# Editing a minibinder against a bacterial DsrE family protein

The starting design is an 88-residue minibinder, and its target is a DsrE family protein from bacteria.

Target sequence: MSNDTQQGASGEKKLGILVRKDQYLDQVINLVEAAYKKGLETQLFFTGKSVMLTQDPDFAKLVGKANRISVCDVSFRANELSGEVPGVSFRDFATQARNAEMVGECDRYVVF

Starting binder sequence: QMEFAEELADKKDVLLVFFKVIEGGIRLFAITQDKNGDLYLKEYLVLDGAEELGEPEKITKLSTDGVPFNDMSNEQKAEFFLNVRLAQ

Backbone model:
Amino acid sequence: MSNDTQQGASGEKKLGILVRKDQYLDQVINLVEAAYKKGLETQLFFTGKSVMLTQDPDFAKLVGKANRISVCDVSFRANELSGEVPGVSFRDFATQARNAEMVGECDRYVVF
Amino acid sequence: QMEFAEELADKKDVLLVFFKVIEGGIRLFAITQDKNGDLYLKEYLVLDGAEELGEPEKITKLSTDGVPFNDMSNEQKAEFFLNVRLAQ
């Protein structure tokens, strides 16, 4: 539809991505890159075992492609992690309340 | 709490799970591949308070437009998944 682009401010397509497991980083990266090429916003939330993926060198491939990356602080601490994560501000070490906020904000929500 | 989406995401024949919020619940989608390599989109209606996932409300056979899914690169697979999602 030729006039579809004028909906970006109020009808913007937003893709939420919940990542729970530690084996899907490549799939997450590929999905984020595909969404980026199509001009779709992506918001990621890493929780549970997947917080270990923040330590994988390939995690940095999400930086600049995903629009917001959040990490469950409880899970991060429980896995004895600390320090900075590429592309994740200190405010984005968050709780499950952030996941719920993303579900309400994003048009679609993918689960890994 | 979206535990049904998480349950589907853990199944071996499920390639991708996504959902959208609707009034009173969610529409939950699973892209699956059977033993023959055939792809299906399974759609579930999950109302608030549901105690079990139930049967799919709709099942649609998916096609891959000339490249068999198993021959796709990982980038091609991601684009395929994204296009299925965008059509919903």

Every structure and binding outcome described here comes from computational prediction, and none has been measured.

The binder's first strand pairs with a target strand through backbone hydrogen bonds, Val17 to target Val111 and Phe19 to target Tyr109. Alongside these, binder Leu16, Phe18 and Phe19 cover hydrophobic target side chains. On the binder's first helix, Met2 rests against target Leu18 and Tyr109, while Asp10 forms salt bridges with target Arg20 and Lys21. Its second helix sets Leu82 among target Leu31, Ala34, Ala35, Lys38 and Leu40. Binder Lys20 and Arg85 both bring positive charge close to target Arg108.

## 1. F81N

F81N makes the modelled interaction much weaker than in the starting design. Position 81, on the binder's second helix, has no lasting target contact as either phenylalanine or asparagine, so the contacts do not explain the drop. The aromatic ring may support the binder's own fold in a way a small polar amide cannot.

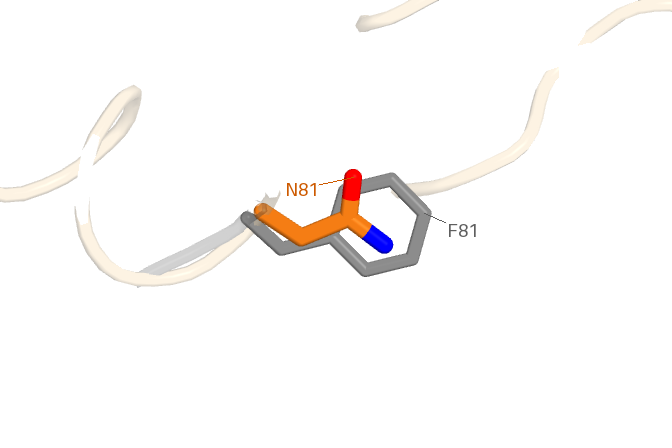
F81N, with the old side chain gray and the new one orange; target residues, blue in these close-ups, are too distant to appear. Dashes in these pictures mark polar contacts in a single prediction; the discussion ignores those that don't recur across predictions.

## 2. E6D and F18P

With E6D and F18P together, the modelled interaction weakens sharply. On the first helix, Asp6 adds a salt bridge to the contact Glu6 makes with target Arg20. In the strand, Phe18 lies against target Val110, which Pro18 only grazes. The binder shifts, and its Met2, Lys20 and Asn83 lose contacts too. Proline lacks a backbone NH and fits strands poorly, making it the likelier cause, though neither edit is tested alone.

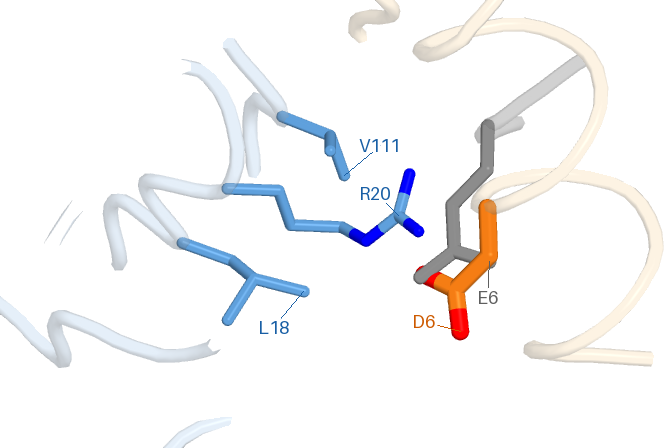
E6D beside target Leu18, Arg20 and Val111.

## 3. L82F

The modelled interaction gets much weaker with L82F. Leu82 nestles against the target helix around Ala34 and Ala35, whereas the phenylalanine variant cannot be placed reliably on the target. A rigid aromatic ring may be too bulky for this site.

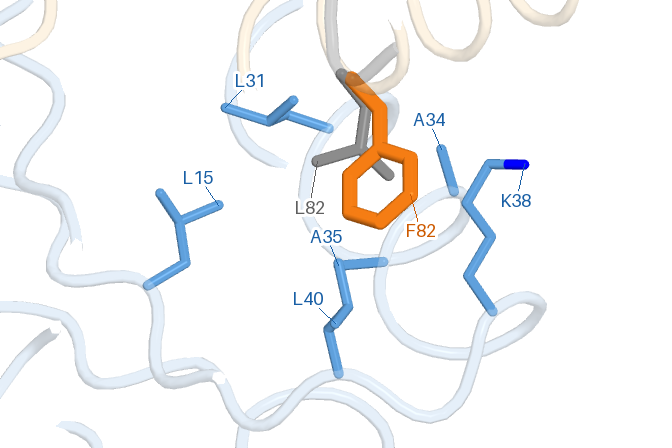
L82F laid onto the earlier design's pose, among target Leu31, Ala34, Ala35, Lys38 and Leu40.

## 4. D10N

D10N greatly weakens the modelled interaction. Asp10, on the first helix, pairs with target Arg20 and Lys21, and with Asn10 no dependable binding arrangement emerges. Asparagine has nearly the same shape but no charge, which suggests that the negative charge is what matters at this basic patch.

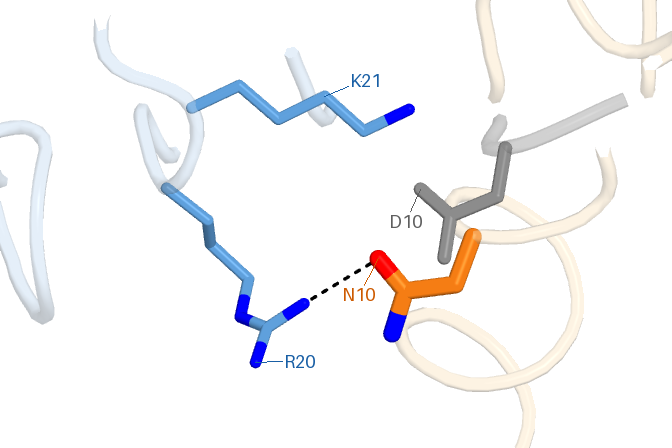
D10N with target Arg20 and Lys21.

## 5. M2F

M2F gives a weaker modelled interaction. At the start of the first helix, Met2 reaches target Leu18 and Tyr109. Phe2 settles on target Val103 instead, and binder Phe19 loses its contact with that valine. The two rings may be competing for the same surface.

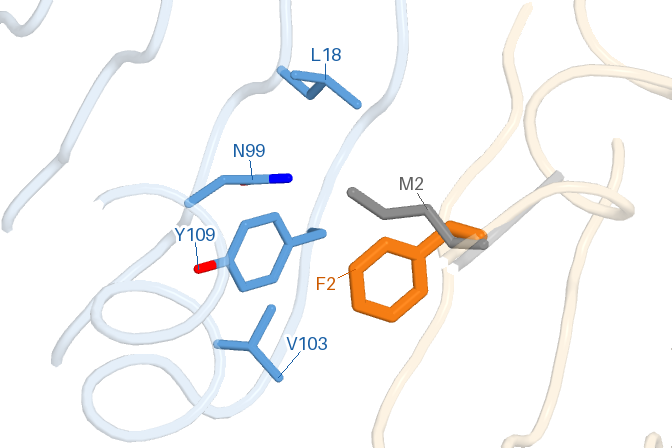
M2F near target Leu18, Asn99, Val103 and Tyr109.

## 6. M2E

Under M2E, the modelled interaction also gets weaker. Glu2 gives up methionine's contacts with target Leu18 and Tyr109 and merely brushes target Val103. A carboxylate is costly to pull out of water, so it probably suits this largely nonpolar patch poorly.

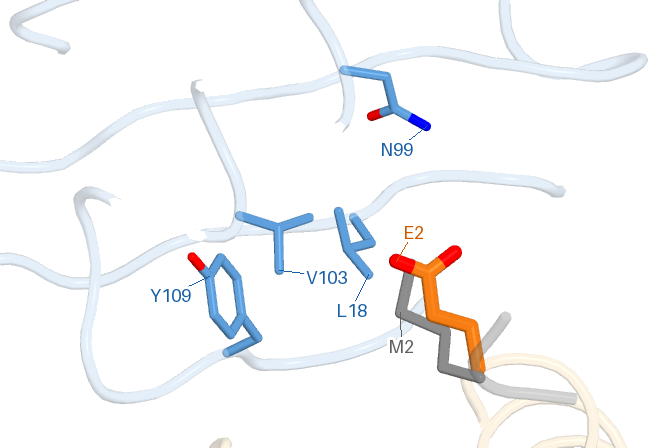
M2E near target Leu18, Asn99, Val103 and Tyr109.

## 7. E7R

E7R strengthens the modelled interaction, and this variant replaces the starting design as the current lead. Neither Glu7 nor Arg7, on the first helix, holds a persistent target contact. Elsewhere, binder Arg85 no longer sits close to target Arg108, and binder Leu86 leaves target Leu40. Less repulsion between the arginines might help, but the contacts offer no direct explanation.

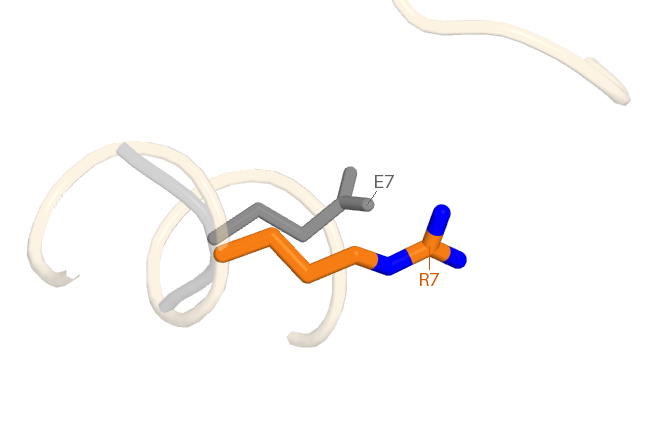
E7R, with no target residue near enough to draw.

## 8. Q1L

Adding Q1L to the current lead leaves the modelled interaction much weaker. The binder's first residue makes no consistent target contact as glutamine or as leucine. Binder Arg85 does return to the vicinity of target Arg108, which may restore the repulsion, though how the edit would cause this is unclear.

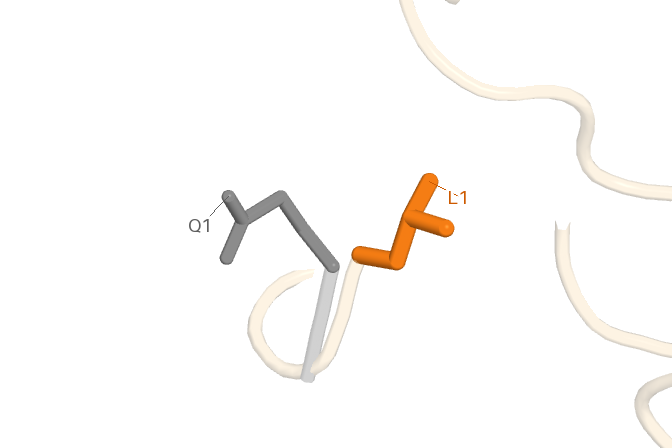
Q1L, with no target residue within drawing range.

## 9. V21M and A78N

The pair V21M and A78N weakens the modelled interaction by a wide margin. In the current lead, Val21 on the strand skims target Val103, and Ala78 on the second helix sits against target Asn30. The variant has no trustworthy placement. Both side chains grow, so crowding is plausible, but it cannot be assigned to either edit.

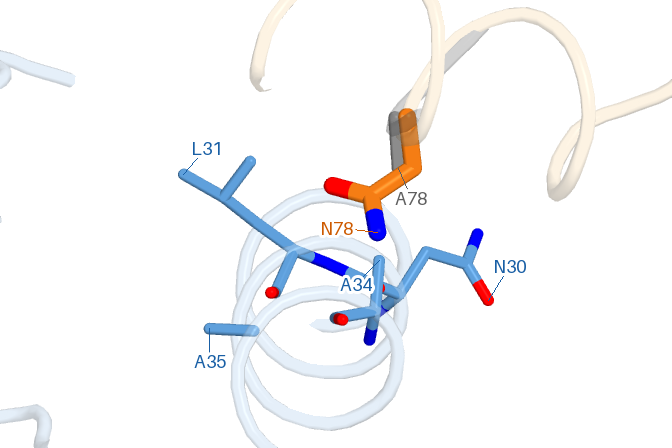
A78N laid onto the earlier design's pose, with target Asn30, Leu31, Ala34 and Ala35.

## 10. F81N

F81N, now on the lead carrying E7R, again makes the modelled interaction much weaker. Position 81 still has no stable target partner, although binder Leu86 picks up a contact with target Lys38. The repeat supports the inference that Phe81 matters within the binder, perhaps by holding the second helix in place.

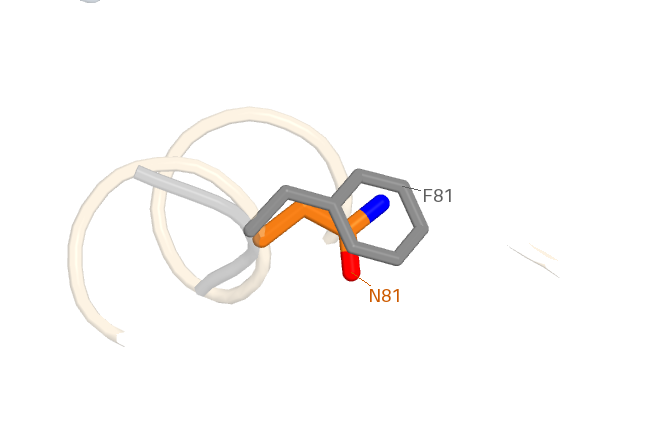
F81N, with no target residue close enough to show.

## 11. N83Y

A much weaker modelled interaction follows from N83Y. Asn83, on the second helix, hydrogen bonds to target Lys38 in the starting design, while Tyr83 finds no regular partner. Tyrosine carries its polar group much farther out than asparagine does, so it probably cannot reproduce the short amide's geometry.

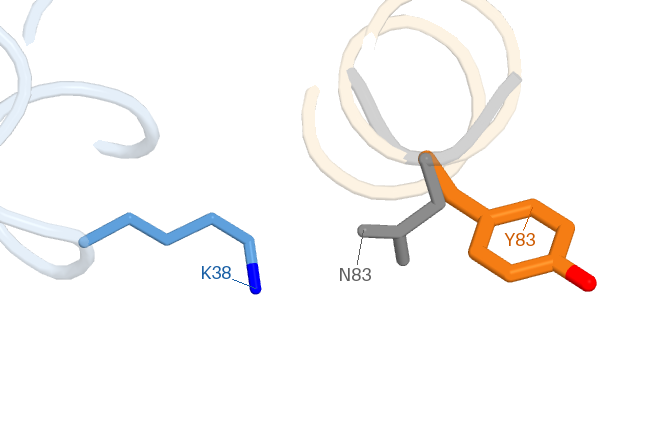
N83Y beside target Lys38.

## 12. Q1L and R85I

Combining Q1L with R85I makes the modelled interaction much stronger, and both edits join E7R in the current lead. Position 1 still has no steady partner. On the second helix, Arg85 has none either in the previous lead, but Ile85 lies against target Arg108 and forms a backbone hydrogen bond with it. Binder Met2 gains contact with target Leu18, and binder Leu82 and Leu86 with target Leu40.

This variant differs from variant 8 only by R85I, which points to isoleucine as the source of the gain, at least with Leu1 present. It can presumably rest along the target arginine's hydrocarbon stem without repelling the charged tip.

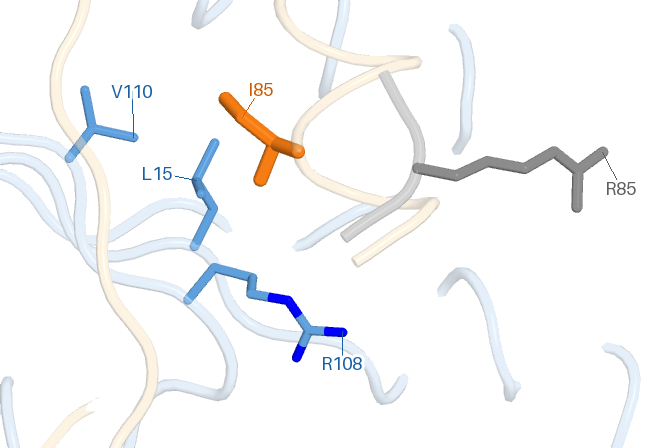
R85I, with the old binder laid onto the new pose, beside target Leu15, Arg108 and Val110.

## 13. M2N and K11E

M2N with K11E leaves the modelled interaction about the same, and neither is kept. Asn2 loses methionine's contacts with target Leu18 and Tyr109, and binder loop position 11 has no lasting contact with either charge. The Met2 contacts may be dispensable in this lead, with a small neutral residue less disruptive than a ring or an acid, or K11E may offset their loss.

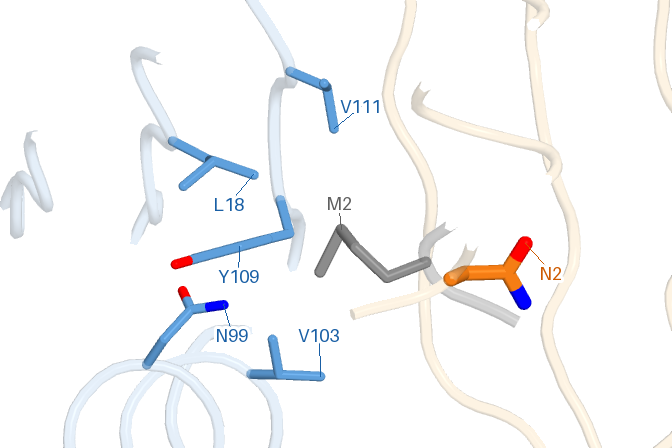
M2N with target Leu18, Asn99, Val103, Tyr109 and Val111.

## 14. F19L

The modelled interaction holds level with F19L, so the current lead keeps Phe19. Leu19 retains the backbone hydrogen bond and side-chain contact with target Tyr109 but no longer reaches target Val111 or Val103. Binder Val17 and Val21, respectively, take up those contacts, while binder Met2 loses target Leu18. Neighbours on the strand appear to compensate for the smaller hydrophobic side chain.

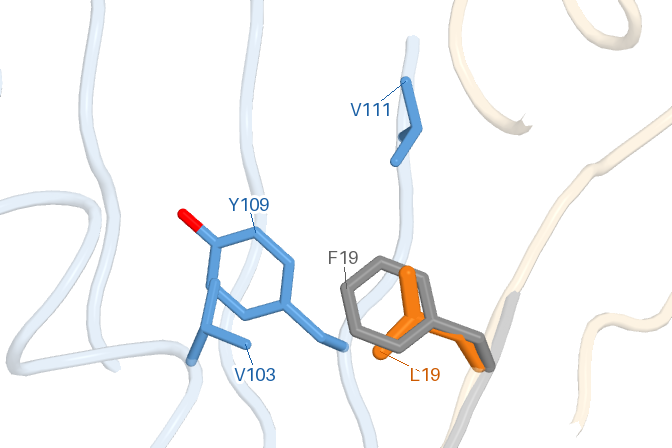
F19L against target Val103, Tyr109 and Val111.

## 15. A9D and F19H

Together, A9D and F19H weaken the modelled interaction. On the first helix, Ala9 hardly reaches target Arg20 and Val111, whereas Asp9 forms salt bridges with target Arg20 and Lys21 and a backbone hydrogen bond to that lysine. His19 keeps the strand pairing and the contacts with target Val103 and Tyr109, but loses target Val111. Placing a polar ring on this hydrophobic surface may cost more than the salt bridges return, though the edits are not separated.

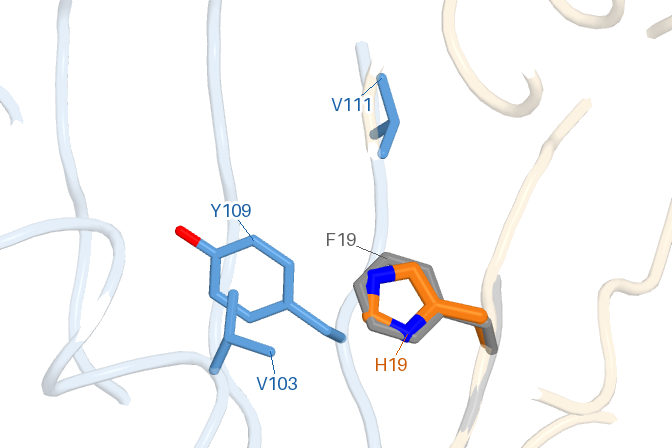
F19H against target Val103, Tyr109 and Val111.

## 16. L82V

L82V brings no clear change in the modelled interaction and is not carried forward. Of leucine's broad footprint, Val82 retains only target Ala34. Binder Ala5 gains contact with target Val111 and binder Asn83 hydrogen bonds to target Lys38, while Ile85 loses its hydrogen bond to target Arg108. Set beside L82F, this suggests that the site accepts a smaller aliphatic residue more readily than a larger aromatic one.

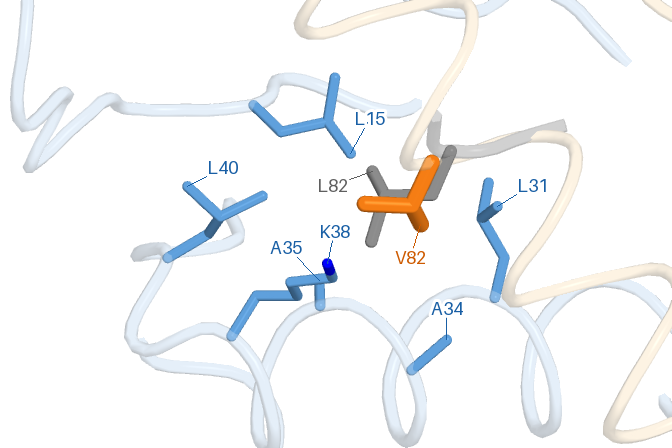
L82V among target Leu31, Ala34, Ala35, Lys38 and Leu40.

## 17. K20W

After K20W, the modelled interaction is essentially unchanged, and the current lead stands. Trp20, on the strand, leans on target Arg108 as Lys20 does, but without the positive charge. That particular repulsion therefore seems to cost little.

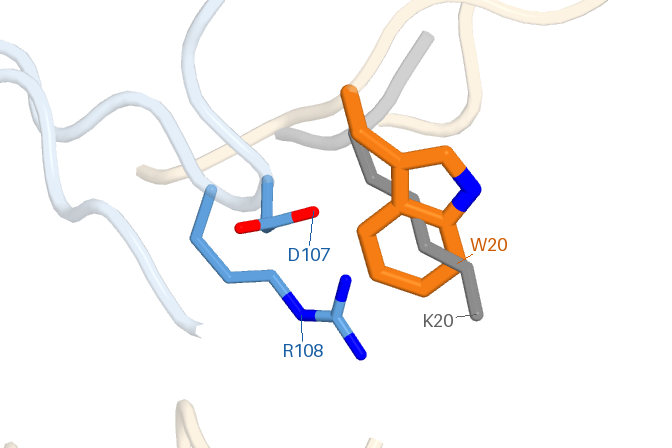
K20W beside target Asp107 and Arg108.

## 18. I85D

With I85D, the modelled interaction becomes much weaker. Asp85 forms a salt bridge with target Arg108, and binder Leu86 now touches that arginine too, but isoleucine's packing and backbone hydrogen bond are gone. Since both arginine and aspartate fare worse here than isoleucine, nonpolar fit appears to matter more than charge pairing. Aspartate is also a poor helix former.

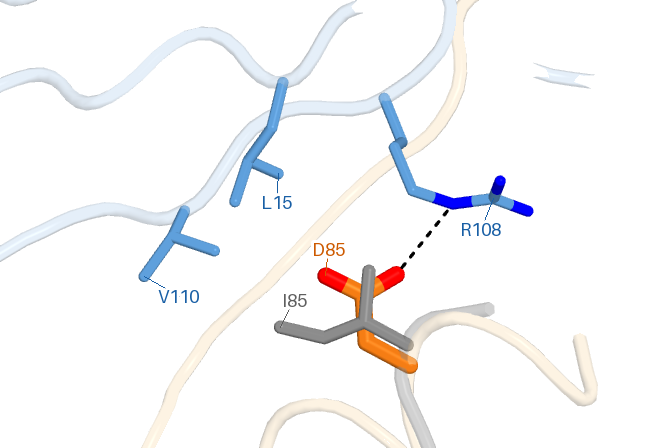
I85D with target Leu15, Arg108 and Val110.

## 19. K20Q and E75I

K20Q plus E75I leaves the modelled interaction roughly where it is, and neither edit is retained. Gln20 keeps the contact with target Arg108 while shedding lysine's charge. On the second helix, Ile75 rests against target Asn30, which Glu75 only grazes. The result agrees with K20W in suggesting a tolerant position 20, although opposing effects could cancel here.

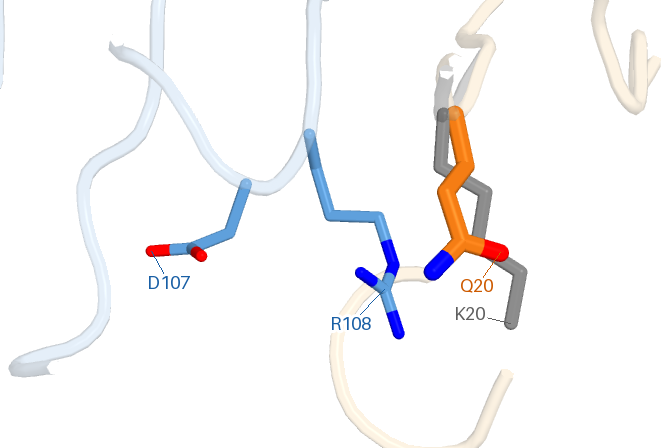
K20Q beside target Asp107 and Arg108.

## The final design and what the target wants

The best design overall is variant 12, carrying Q1L, E7R and R85I. Its interface is confidently predicted, and its modelled interaction is much stronger than the starting design's.

Final binder sequence: LMEFAERLADKKDVLLVFFKVIEGGIRLFAITQDKNGDLYLKEYLVLDGAEELGEPEKITKLSTDGVPFNDMSNEQKAEFFLNVILAQ

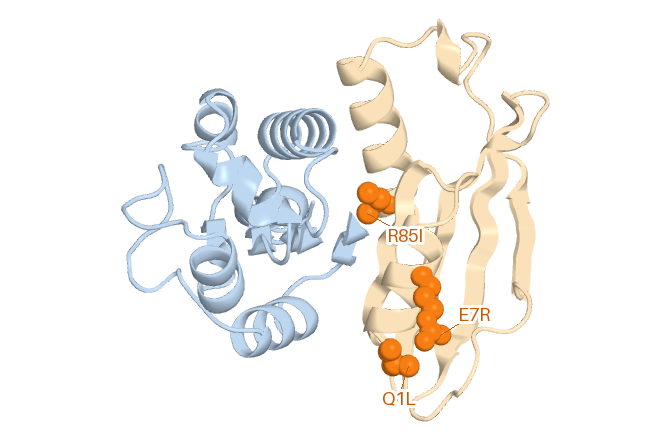
The whole final complex, with the target pale blue, the binder pale orange and the side chains that differ from the start as orange spheres.

The predictions favor a binder strand that pairs with target Tyr109 and Val111 and carries hydrophobic side chains at positions 16 to 19. Phenylalanine or leucine serves at binder position 19, and position 20 is permissive. On the first helix, they favor a negative charge at position 10, facing target Arg20 and Lys21. On the second, they favor leucine or valine at 82 against the target helix, asparagine over tyrosine at 83, and nonpolar isoleucine at 85 against target Arg108. Binder Arg7 and Phe81 are also preferred, despite making no steady target contact.

The predictions disfavor neutralizing binder Asp10, replacing Phe81 with asparagine, and placing an aromatic ring at 82 or 83, either charge at 85, or phenylalanine or glutamate at 2. Proline at 18, histidine at 19 and larger residues at 21 and 78 also look unfavorable, though each appears only alongside another edit. A new salt bridge is no guarantee of stronger predicted binding on this target, particularly when hydrophobic contact is lost in the same variant.